Antibody Fv variants against the bacterial ribonuclease P protein component

The target is the bacterial ribonuclease P protein component: MQSRHRLTGSKRFSQIHVEGSSAANRLLVIRYLANGSDCSRFGFLVSKRIGNAVVRNRVKRRLREAVRLNPVKEGWDALFIARRGAETAGFQELKDATDNLLRRADLVDTRPQPTGPGQTVDQPASRDSTDVPTDGFA

The starting Fv, with VH and VL each numbered sequentially: VH: EVQLVQSGAEVKKPGASVKVSCKASGYTFTDYGIHWVRQAPGQGLEWIGYINPDDGKTTYRRKFQGRVTMTADTSTSTVYMELSSLRSEDTAVYYCARFDDFNSALAYWGQGTLVTVSS VL: DVQVTQSPSSLSASVGDRVTITCRSSQSLLDLKSEDRLSWYLHKPGKAPQLLIYEIIERASGVPDRFSGSGSGTDFTLTISSLQPEDFATYYCQQSIRGTFTFGQGTKVEIK

Predicted starting complex, target first:
Amino acid sequence: MQSRHRLTGSKRFSQIHVEGSSAANRLLVIRYLANGSDCSRFGFLVSKRIGNAVVRNRVKRRLREAVRLNPVKEGWDALFIARRGAETAGFQELKDATDNLLRRADLVDTRPQPTGPGQTVDQPASRDSTDVPTDGFA
Amino acid sequence: EVQLVQSGAEVKKPGASVKVSCKASGYTFTDYGIHWVRQAPGQGLEWIGYINPDDGKTTYRRKFQGRVTMTADTSTSTVYMELSSLRSEDTAVYYCARFDDFNSALAYWGQGTLVTVSS
Amino acid sequence: DVQVTQSPSSLSASVGDRVTITCRSSQSLLDLKSEDRLSWYLHKPGKAPQLLIYEIIERASGVPDRFSGSGSGTDFTLTISSLQPEDFATYYCQQSIRGTFTFGQGTKVEIK
Repeated sequence: MQSRHRLTGSKRFSQIHVEGSSAANRLLVIRYLANGSDCSRFGFLVSKRIGNAVVRNRVKRRLREAVRLNPVKEGWDALFIARRGAETAGFQELKDATDNLLRRADLVDTRPQPTGPGQTVDQPASRDSTDVPTDGFA
Repeated sequence: EVQLVQSGAEVKKPGASVKVSCKASGYTFTDYGIHWVRQAPGQGLEWIGYINPDDGKTTYRRKFQGRVTMTADTSTSTVYMELSSLRSEDTAVYYCARFDDFNSALAYWGQGTLVTVSS
Repeated sequence: DVQVTQSPSSLSASVGDRVTITCRSSQSLLDLKSEDRLSWYLHKPGKAPQLLIYEIIERASGVPDRFSGSGSGTDFTLTISSLQPEDFATYYCQQSIRGTFTFGQGTKVEIK
């Protein structure tokens, strides 16, 4: 994930927890708040009750990849919070849960592409900037 | 470890003001908001408001707007809640509290400060 | 503003009983884009409130598994599957909308 799309700092996390809108499903919670800038930023919270550092880092990497695969609207800060069960879910389950929450938060950019051949849809740059792709094999 | 330590009990007359302190330790003070909650005798919990210590922004329950002021002193890692124009109904235990690191639930609480308002 | 109402206001029960406490929001938390923002607290005289359940269903650290939460939309439930002597307390639901917090009026659980 490019550094400009990485949400960092406990003070912004705390603000989003207080003031942000939220939606939830079995595996995840999303909390989100407009940031007034030209890009969106993502944070991924996995508590110690989910597992050890290896497990938690794997869940974070999979969530980053799932967000990256979506065309996300710009101008938002969003936190994804893992619930119990995220550590044993397959990647497709986590992606489906991520996709569900992004749609319910109205964070998916569905703008029509310009008419013409070779249209592409922009994808959010949500991958960890230092990671190889997560194993996606879940 | 996260700790919130409050100032001691106070006795006030109607019409006075009270200022309760909440000293935070065990975390980066400016990273988390502090909430205030009270309980009057025989009554339920009542949220008063919160302050963001980083920028000093506050949100107050409408009922307290105009009577409550929350401030933060980053040099001492202390939040203050001042309630003015006290009435007997303001007799309560006042708590400061902070969110958990991973959710928006009040996981860390001060020990409480009894404020008694009597004529 | 959004109101939160608990039921019952008080109850008497014996050790070992299953206890159910309900919390109703005057507006759907789904419609308010706050669908998970319902927590439960326990409060005993002379002690600070204690978080029990957050995000409707999640037990806080150290909370025994006899406590469970459920619900969605406007209706939420705290269940104690087998009441213990230490569970004598007042229980509060709490919701938050746009940084504003609201507690229910409380449910006092008394041991028969």

All structures and effects here are computed rather than measured, with each outcome drawn from a comparison of predicted interfaces.

Round 1 pairs VH Y50H with VL R37Q. VH Y50 rests against target V18, while VL R37, in CDR-L1, hydrogen bonds to target S22 and the backbone of H17 and G20, and lies against the like-charged R31. Predicted affinity decreases sharply relative to the starting design. The variant cannot be placed reliably on the target, so its contacts are unknown and either edit could be responsible.

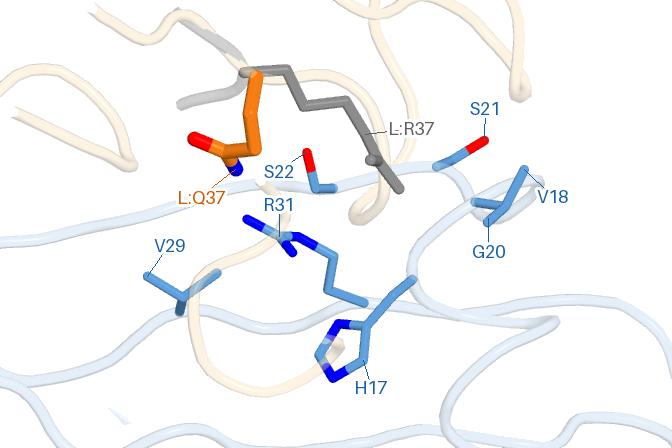
VL R37Q overlaid on the earlier pose, with the old side chain gray, the new one orange, and target residues including H17, G20, S22 and R31 blue. In every panel, a dashed line is a polar contact in that particular model; the discussion ignores those that don't recur across predictions.

Round 2 reverses the charge at the same CDR-L1 position with VL R37E and adds VL R98Y, replacing a CDR-L3 arginine that only grazes target V18 and E19. The result is a large decrease in predicted affinity, with no dependable pose. Glutamate might be expected to suit nearby target R31, but no such benefit shows in this pair.

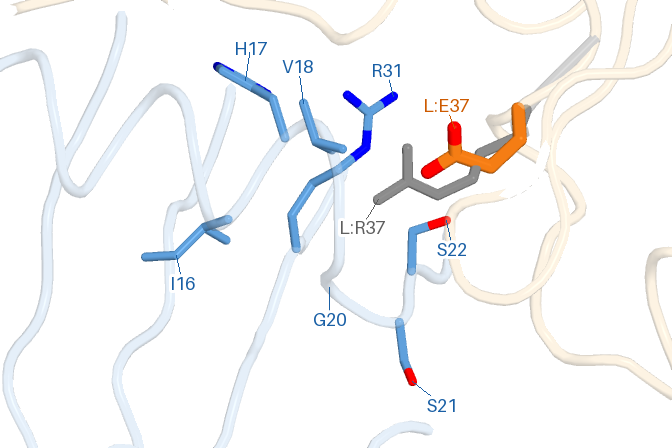
VL R37E overlaid on the earlier pose, near target H17, G20, S22 and R31.

Round 3 combines VL R37N with VH D54Y. VH D54, in CDR-H2, sits against target K11 and forms a salt bridge with it. Predicted affinity again decreases steeply, and the binding geometry is uncertain. Tyrosine cannot supply the charge pair and asparagine lacks arginine's reach, so both edits may contribute.

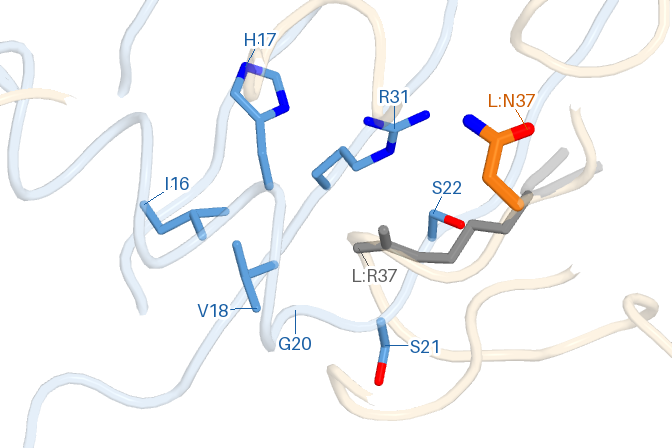
VL R37N superimposed on the earlier pose, with target H17, G20, S22 and R31.

Round 4 introduces histidines through VH F102H and VL K33H. VH F102, in CDR-H3, lies against target V46 and S47, and VL K33 touches target S21 while pairing its backbone with that of S22. Predicted affinity decreases by a wide margin. No trustworthy contacts emerge, though a more polar ring may be a poor substitute for phenylalanine's hydrophobic surface.

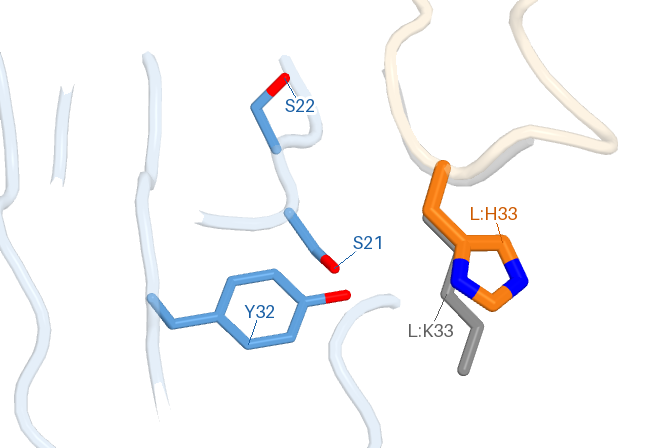
VL K33H overlaid on the earlier pose, beside target S21, S22 and Y32.

In round 5 the edits are VL E35Y and VL Y54W. VL E35 contacts target A23, hydrogen bonds to the A24 backbone and forms a salt bridge with R104, while framework residue VL Y54 hydrogen bonds to target R49. A large decrease in predicted affinity follows, without a settled pose. The pair removes a carboxylate and a hydroxyl that each engage a target arginine, which plausibly accounts for the loss.

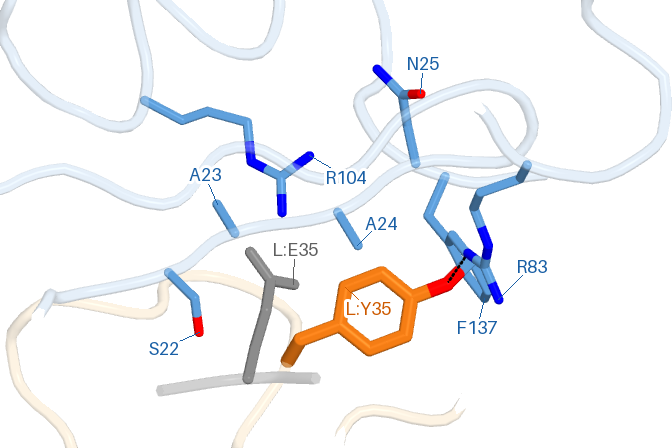
VL E35Y with target S22, A23, A24 and R104.

Round 6 makes VH S104Y, at a CDR-H3 serine lying against target H17, together with VL R37L, at the arginine that bonds to that histidine's backbone. Predicted affinity decreases strongly, leaving the starting design as the running best. The pose is too uncertain to read, but tyrosine may crowd target H17, and leucine offers no side-chain hydrogen bonds.

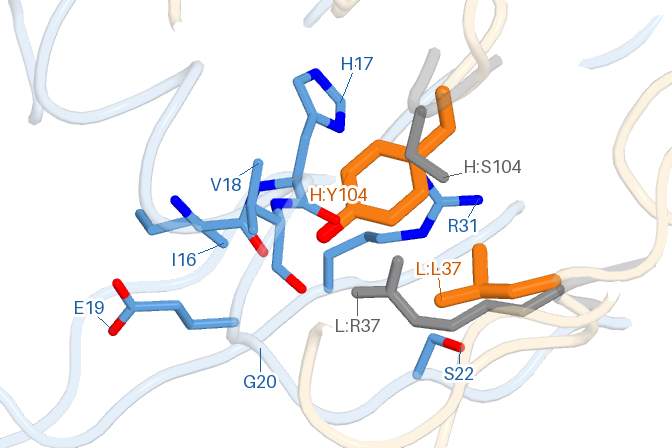
VL R37L and VH S104Y overlaid on the earlier pose, around target H17, G20, S22 and R31.

Round 7 shrinks side chains with VH F99L and VL E58D. VH F99, in CDR-H3, presses on target H17 and V18, and VL E58, in CDR-L2, forms salt bridges with target R49 and R83. Predicted affinity increases, and both edits enter the running best. VL D58 keeps the salt bridges, VH L99 only brushes its neighbours, and VH D101 gains a backbone hydrogen bond to target H17. The leucine may let CDR-H3 settle differently, or the shorter acid may hold the arginines with less flexibility; this round does not separate them.

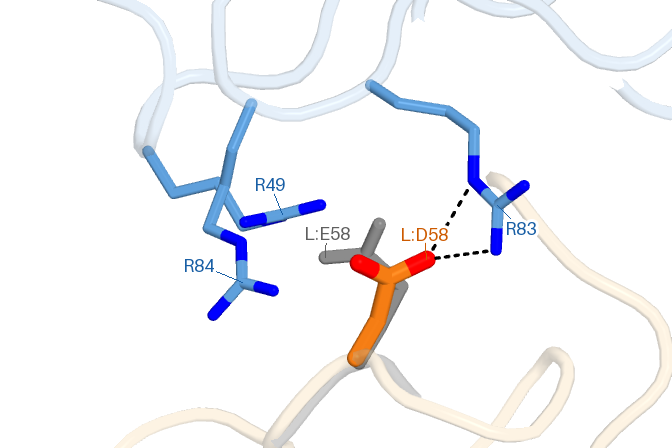
VL E58D with target R49, R83 and R84.

Round 8 revisits both positions with VH L99S and VL D58E, changing the leucine that skims target H17 and V18 and the aspartate paired with target R49 and R83. Predicted affinity decreases greatly, and no reliable pose remains. Since VL E58 makes those salt bridges in the starting design, the serine is the likelier cause, suggesting that VH position 99 needs some hydrophobic bulk.

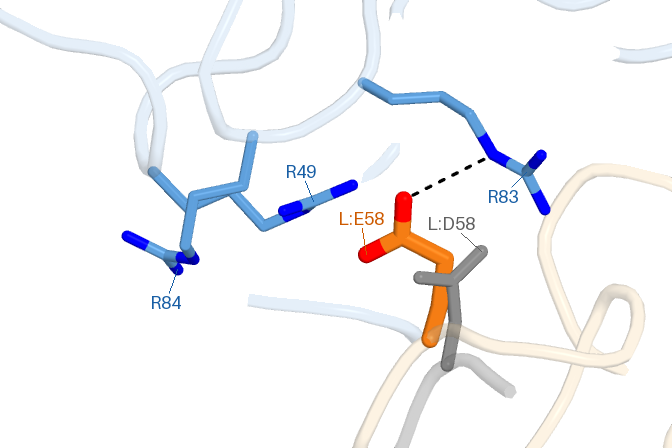
VL D58E with target R49, R83 and R84.

Round 9 couples VH S104Y with VL L30D. In the running best, VH S104 hydrogen bonds to target R31 and the H17 backbone, while VL L30 has only marginal contact with target R104. There is a steep decrease in predicted affinity, and the placement is unresolved. Both variants carrying VH Y104 fare badly, which fits a shortage of room beside target H17, although neither tests the tyrosine alone.

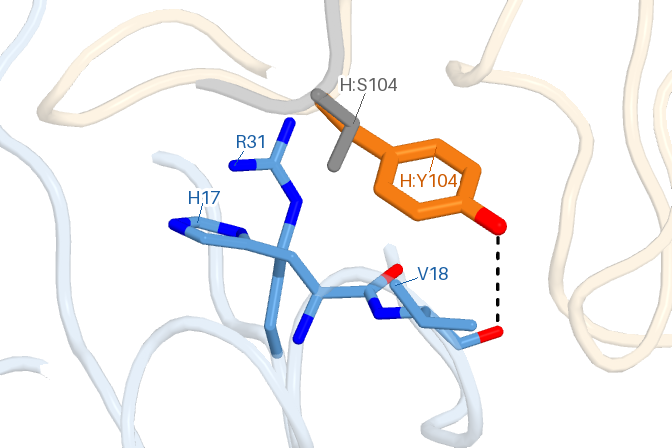
VH S104Y beside target H17, V18 and R31.

Round 10 tests VH F102Y alone, at a ring that now touches target L45, V46, S47 and F137. Predicted affinity is essentially unchanged, and the edit is not kept. Of those contacts the tyrosine retains only S47, and VH D101 loses its backbone bond to target H17. The position appears to tolerate an added hydroxyl even with reduced packing.

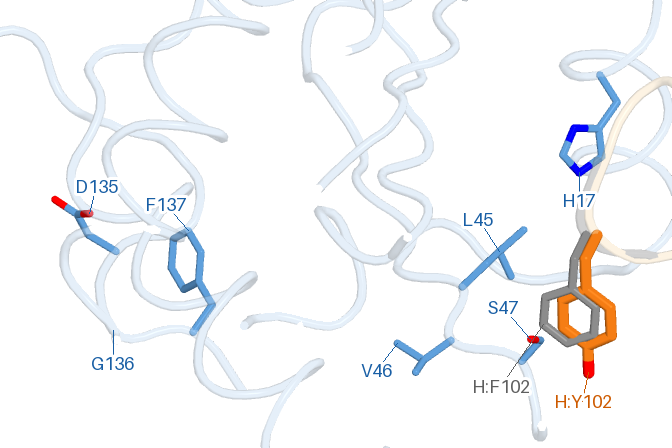
VH F102Y among target H17, L45, V46, S47 and F137.

Round 11 brings in VH D101F and VL G99L. VH D101 touches target F137 and makes the backbone bond to H17, and VL G99, in CDR-L3, bonds backbone to backbone with target V18. Predicted affinity holds about level, so the running best stands. VH F101 keeps the H17 bond and nestles against target S10, F13 and L45. VL L99 trades the backbone bond for contact with target V18 and E19, and VL D36 no longer rests on target A24. The gains and losses may cancel.

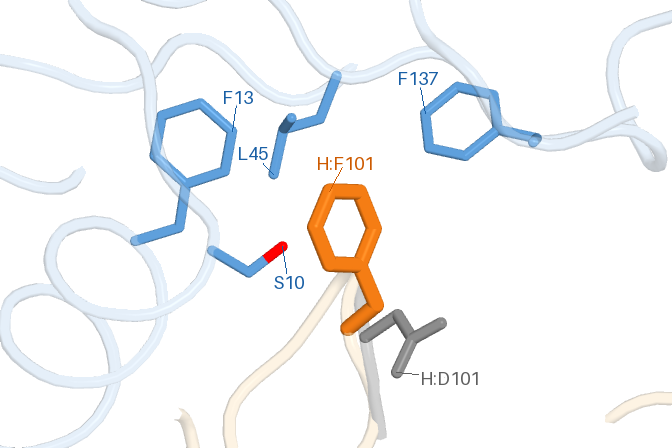
VH D101F with target S10, F13, L45 and F137.

Round 12 applies VH G33Y and VL D36A. VH G33, in CDR-H1, scarcely reaches target S14, whereas VL D36 hydrogen bonds to target S22, touches A24 and forms a salt bridge with R31. The pair increases predicted affinity and is carried forward. VH Y33 lies against target Q15 and V18 and hydrogen bonds to E19, and VL A36 meets target V29. VH Y32 also gains contact with target S10 and VL E35 gains backbone bonding to target S22, while the bond from VH D101 to target H17 is lost. The tyrosine probably fills empty space along the target helix, and the alanine may let CDR-L1 align with the neighbouring strand, but neither can be credited alone.

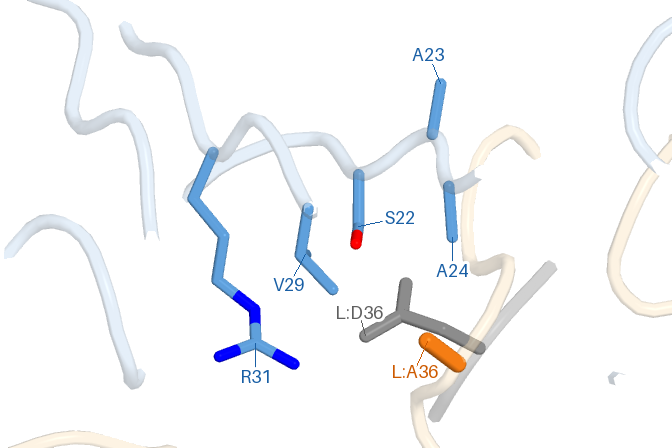
VL D36A with target S22, A24, V29 and R31.

Round 13 is the single edit VL I57M, at a CDR-L2 isoleucine that leans on target R83. Predicted affinity hardly moves, and isoleucine stays. Methionine makes only glancing contact with that arginine, which suggests that close packing here contributes little.

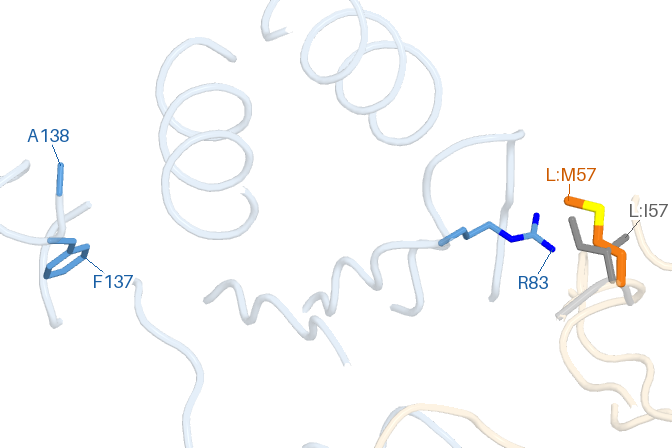
VL I57M near target R83, F137 and A138.

Round 14 makes VL R59T, replacing a CDR-L2 arginine at the fringe of target R49. No appreciable change in predicted affinity results, and the edit is left out. VL T59 makes a backbone hydrogen bond to target R49, but neither that bond nor the removal of a positive charge seems to matter much at this edge.

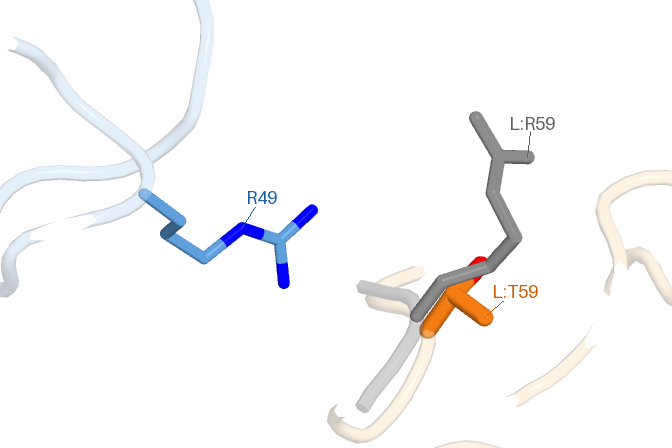
VL R59T beside target R49.

Round 15 tries VL R37G. In the running best, this arginine hydrogen bonds to the backbone of target H17 and G20, touches S22 and remains close to R31. Predicted affinity increases, and the glycine joins the running best. VL G37 itself hardly contacts target S22, but VL A36 gains a backbone hydrogen bond to that serine and VL R98 comes to rest on target S21. Removing the side chain likely relieves charge repulsion and lets the loop approach the strand. The earlier replacements also removed the positive charge, but each kept a side chain, came with another edit and still had VL D36 next door, so their outcomes need not mean that arginine is required.

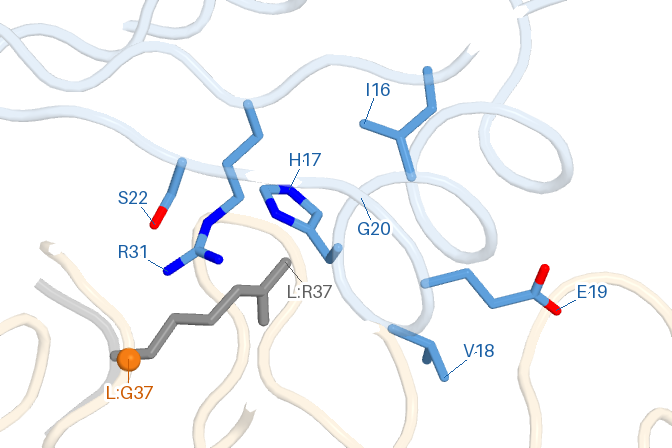
VL R37G with target H17, G20, S22 and R31.

Round 16 makes VL L32S, at a CDR-L1 leucine with no persistent target contact. Predicted affinity decreases, and leucine is retained. The serine also stays clear of the target, but its neighbours shift. VL K33 and VL E35 lose backbone bonding to target S22 in whole or in part, and VL E35 leaves target A23. Meanwhile VL A36 gains contact with target S22 and A23, and VL G37 gains a backbone bond to target S22. The leucine probably helps hold the loop in shape.

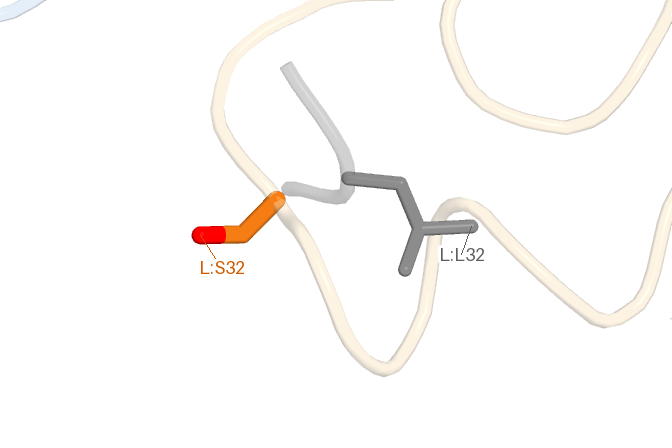
VL L32S, with the earlier binder overlaid on the new pose and no target residue near enough to draw.

Round 17 combines VH Y32H and VH F102L. VH Y32 lies against target S10 and S14, and VH F102 against target L45 and S47. Predicted affinity stays about the same, and neither edit is adopted. VH H32 hydrogen bonds to target S14, and VH L102 preserves the phenylalanine's contacts, suggesting that an aliphatic side chain can serve there too.

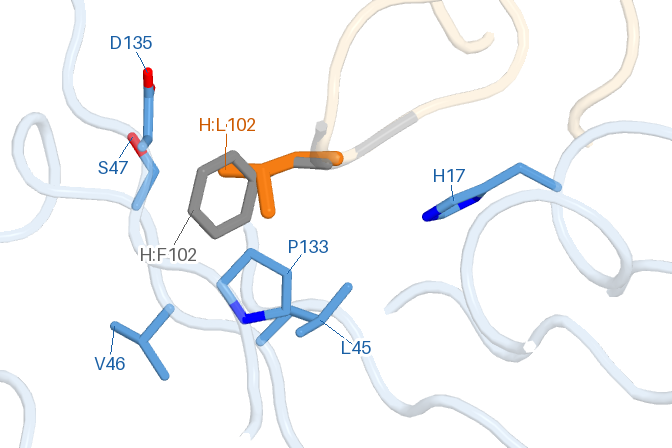
VH F102L among target H17, L45, V46 and S47.

The best design overall is the round 15 variant, which carries VH G33Y and F99L with VL D36A, R37G and E58D. Its interface is modelled with confidence, and its predicted affinity is far above that of the start.

Its sequence is: VH: EVQLVQSGAEVKKPGASVKVSCKASGYTFTDYYIHWVRQAPGQGLEWIGYINPDDGKTTYRRKFQGRVTMTADTSTSTVYMELSSLRSEDTAVYYCARLDDFNSALAYWGQGTLVTVSS VL: DVQVTQSPSSLSASVGDRVTITCRSSQSLLDLKSEAGLSWYLHKPGKAPQLLIYEIIDRASGVPDRFSGSGSGTDFTLTISSLQPEDFATYYCQQSIRGTFTFGQGTKVEIK

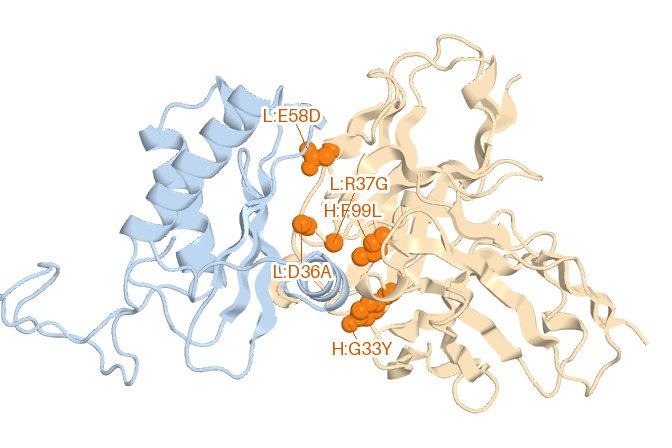
The whole final complex, with the target pale blue, the binder pale orange and the side chains that differ from the start as orange spheres.

Against this target, the predictions favor a CDR-L1 that pairs its backbone with the strand around target S22. VL K33, E35 and A36 supply that bonding, apparently helped by small residues at VL positions 36 and 37 and by VL L32 supporting the loop. They also favor acidic or hydrogen-bonding partners for the target's basic residues: VL E35 for R104, VL E55 for R31, VL D58 for R49 and R83, VL Y54 for R49, and VH D54 for K11.

Along the target helix from S10 to E19, the favored design offers tyrosines at VH positions 33 and 50, a moderate hydrophobe at VH 99, a small polar residue at VH 104, and a backbone bond from VL G99. VH position 102 covers the patch near target L45 and S47, where phenylalanine, tyrosine and leucine all appear acceptable.

The predictions argue against arginine at VL 37, beside target R31, and against serine at VL 32. Less certainly, because the edits come in pairs, they also disfavor serine at VH 99, a bulky ring at VH 104, histidines together at VH 102 and VL 33, and tyrosines in place of the acids facing target K11 and R104.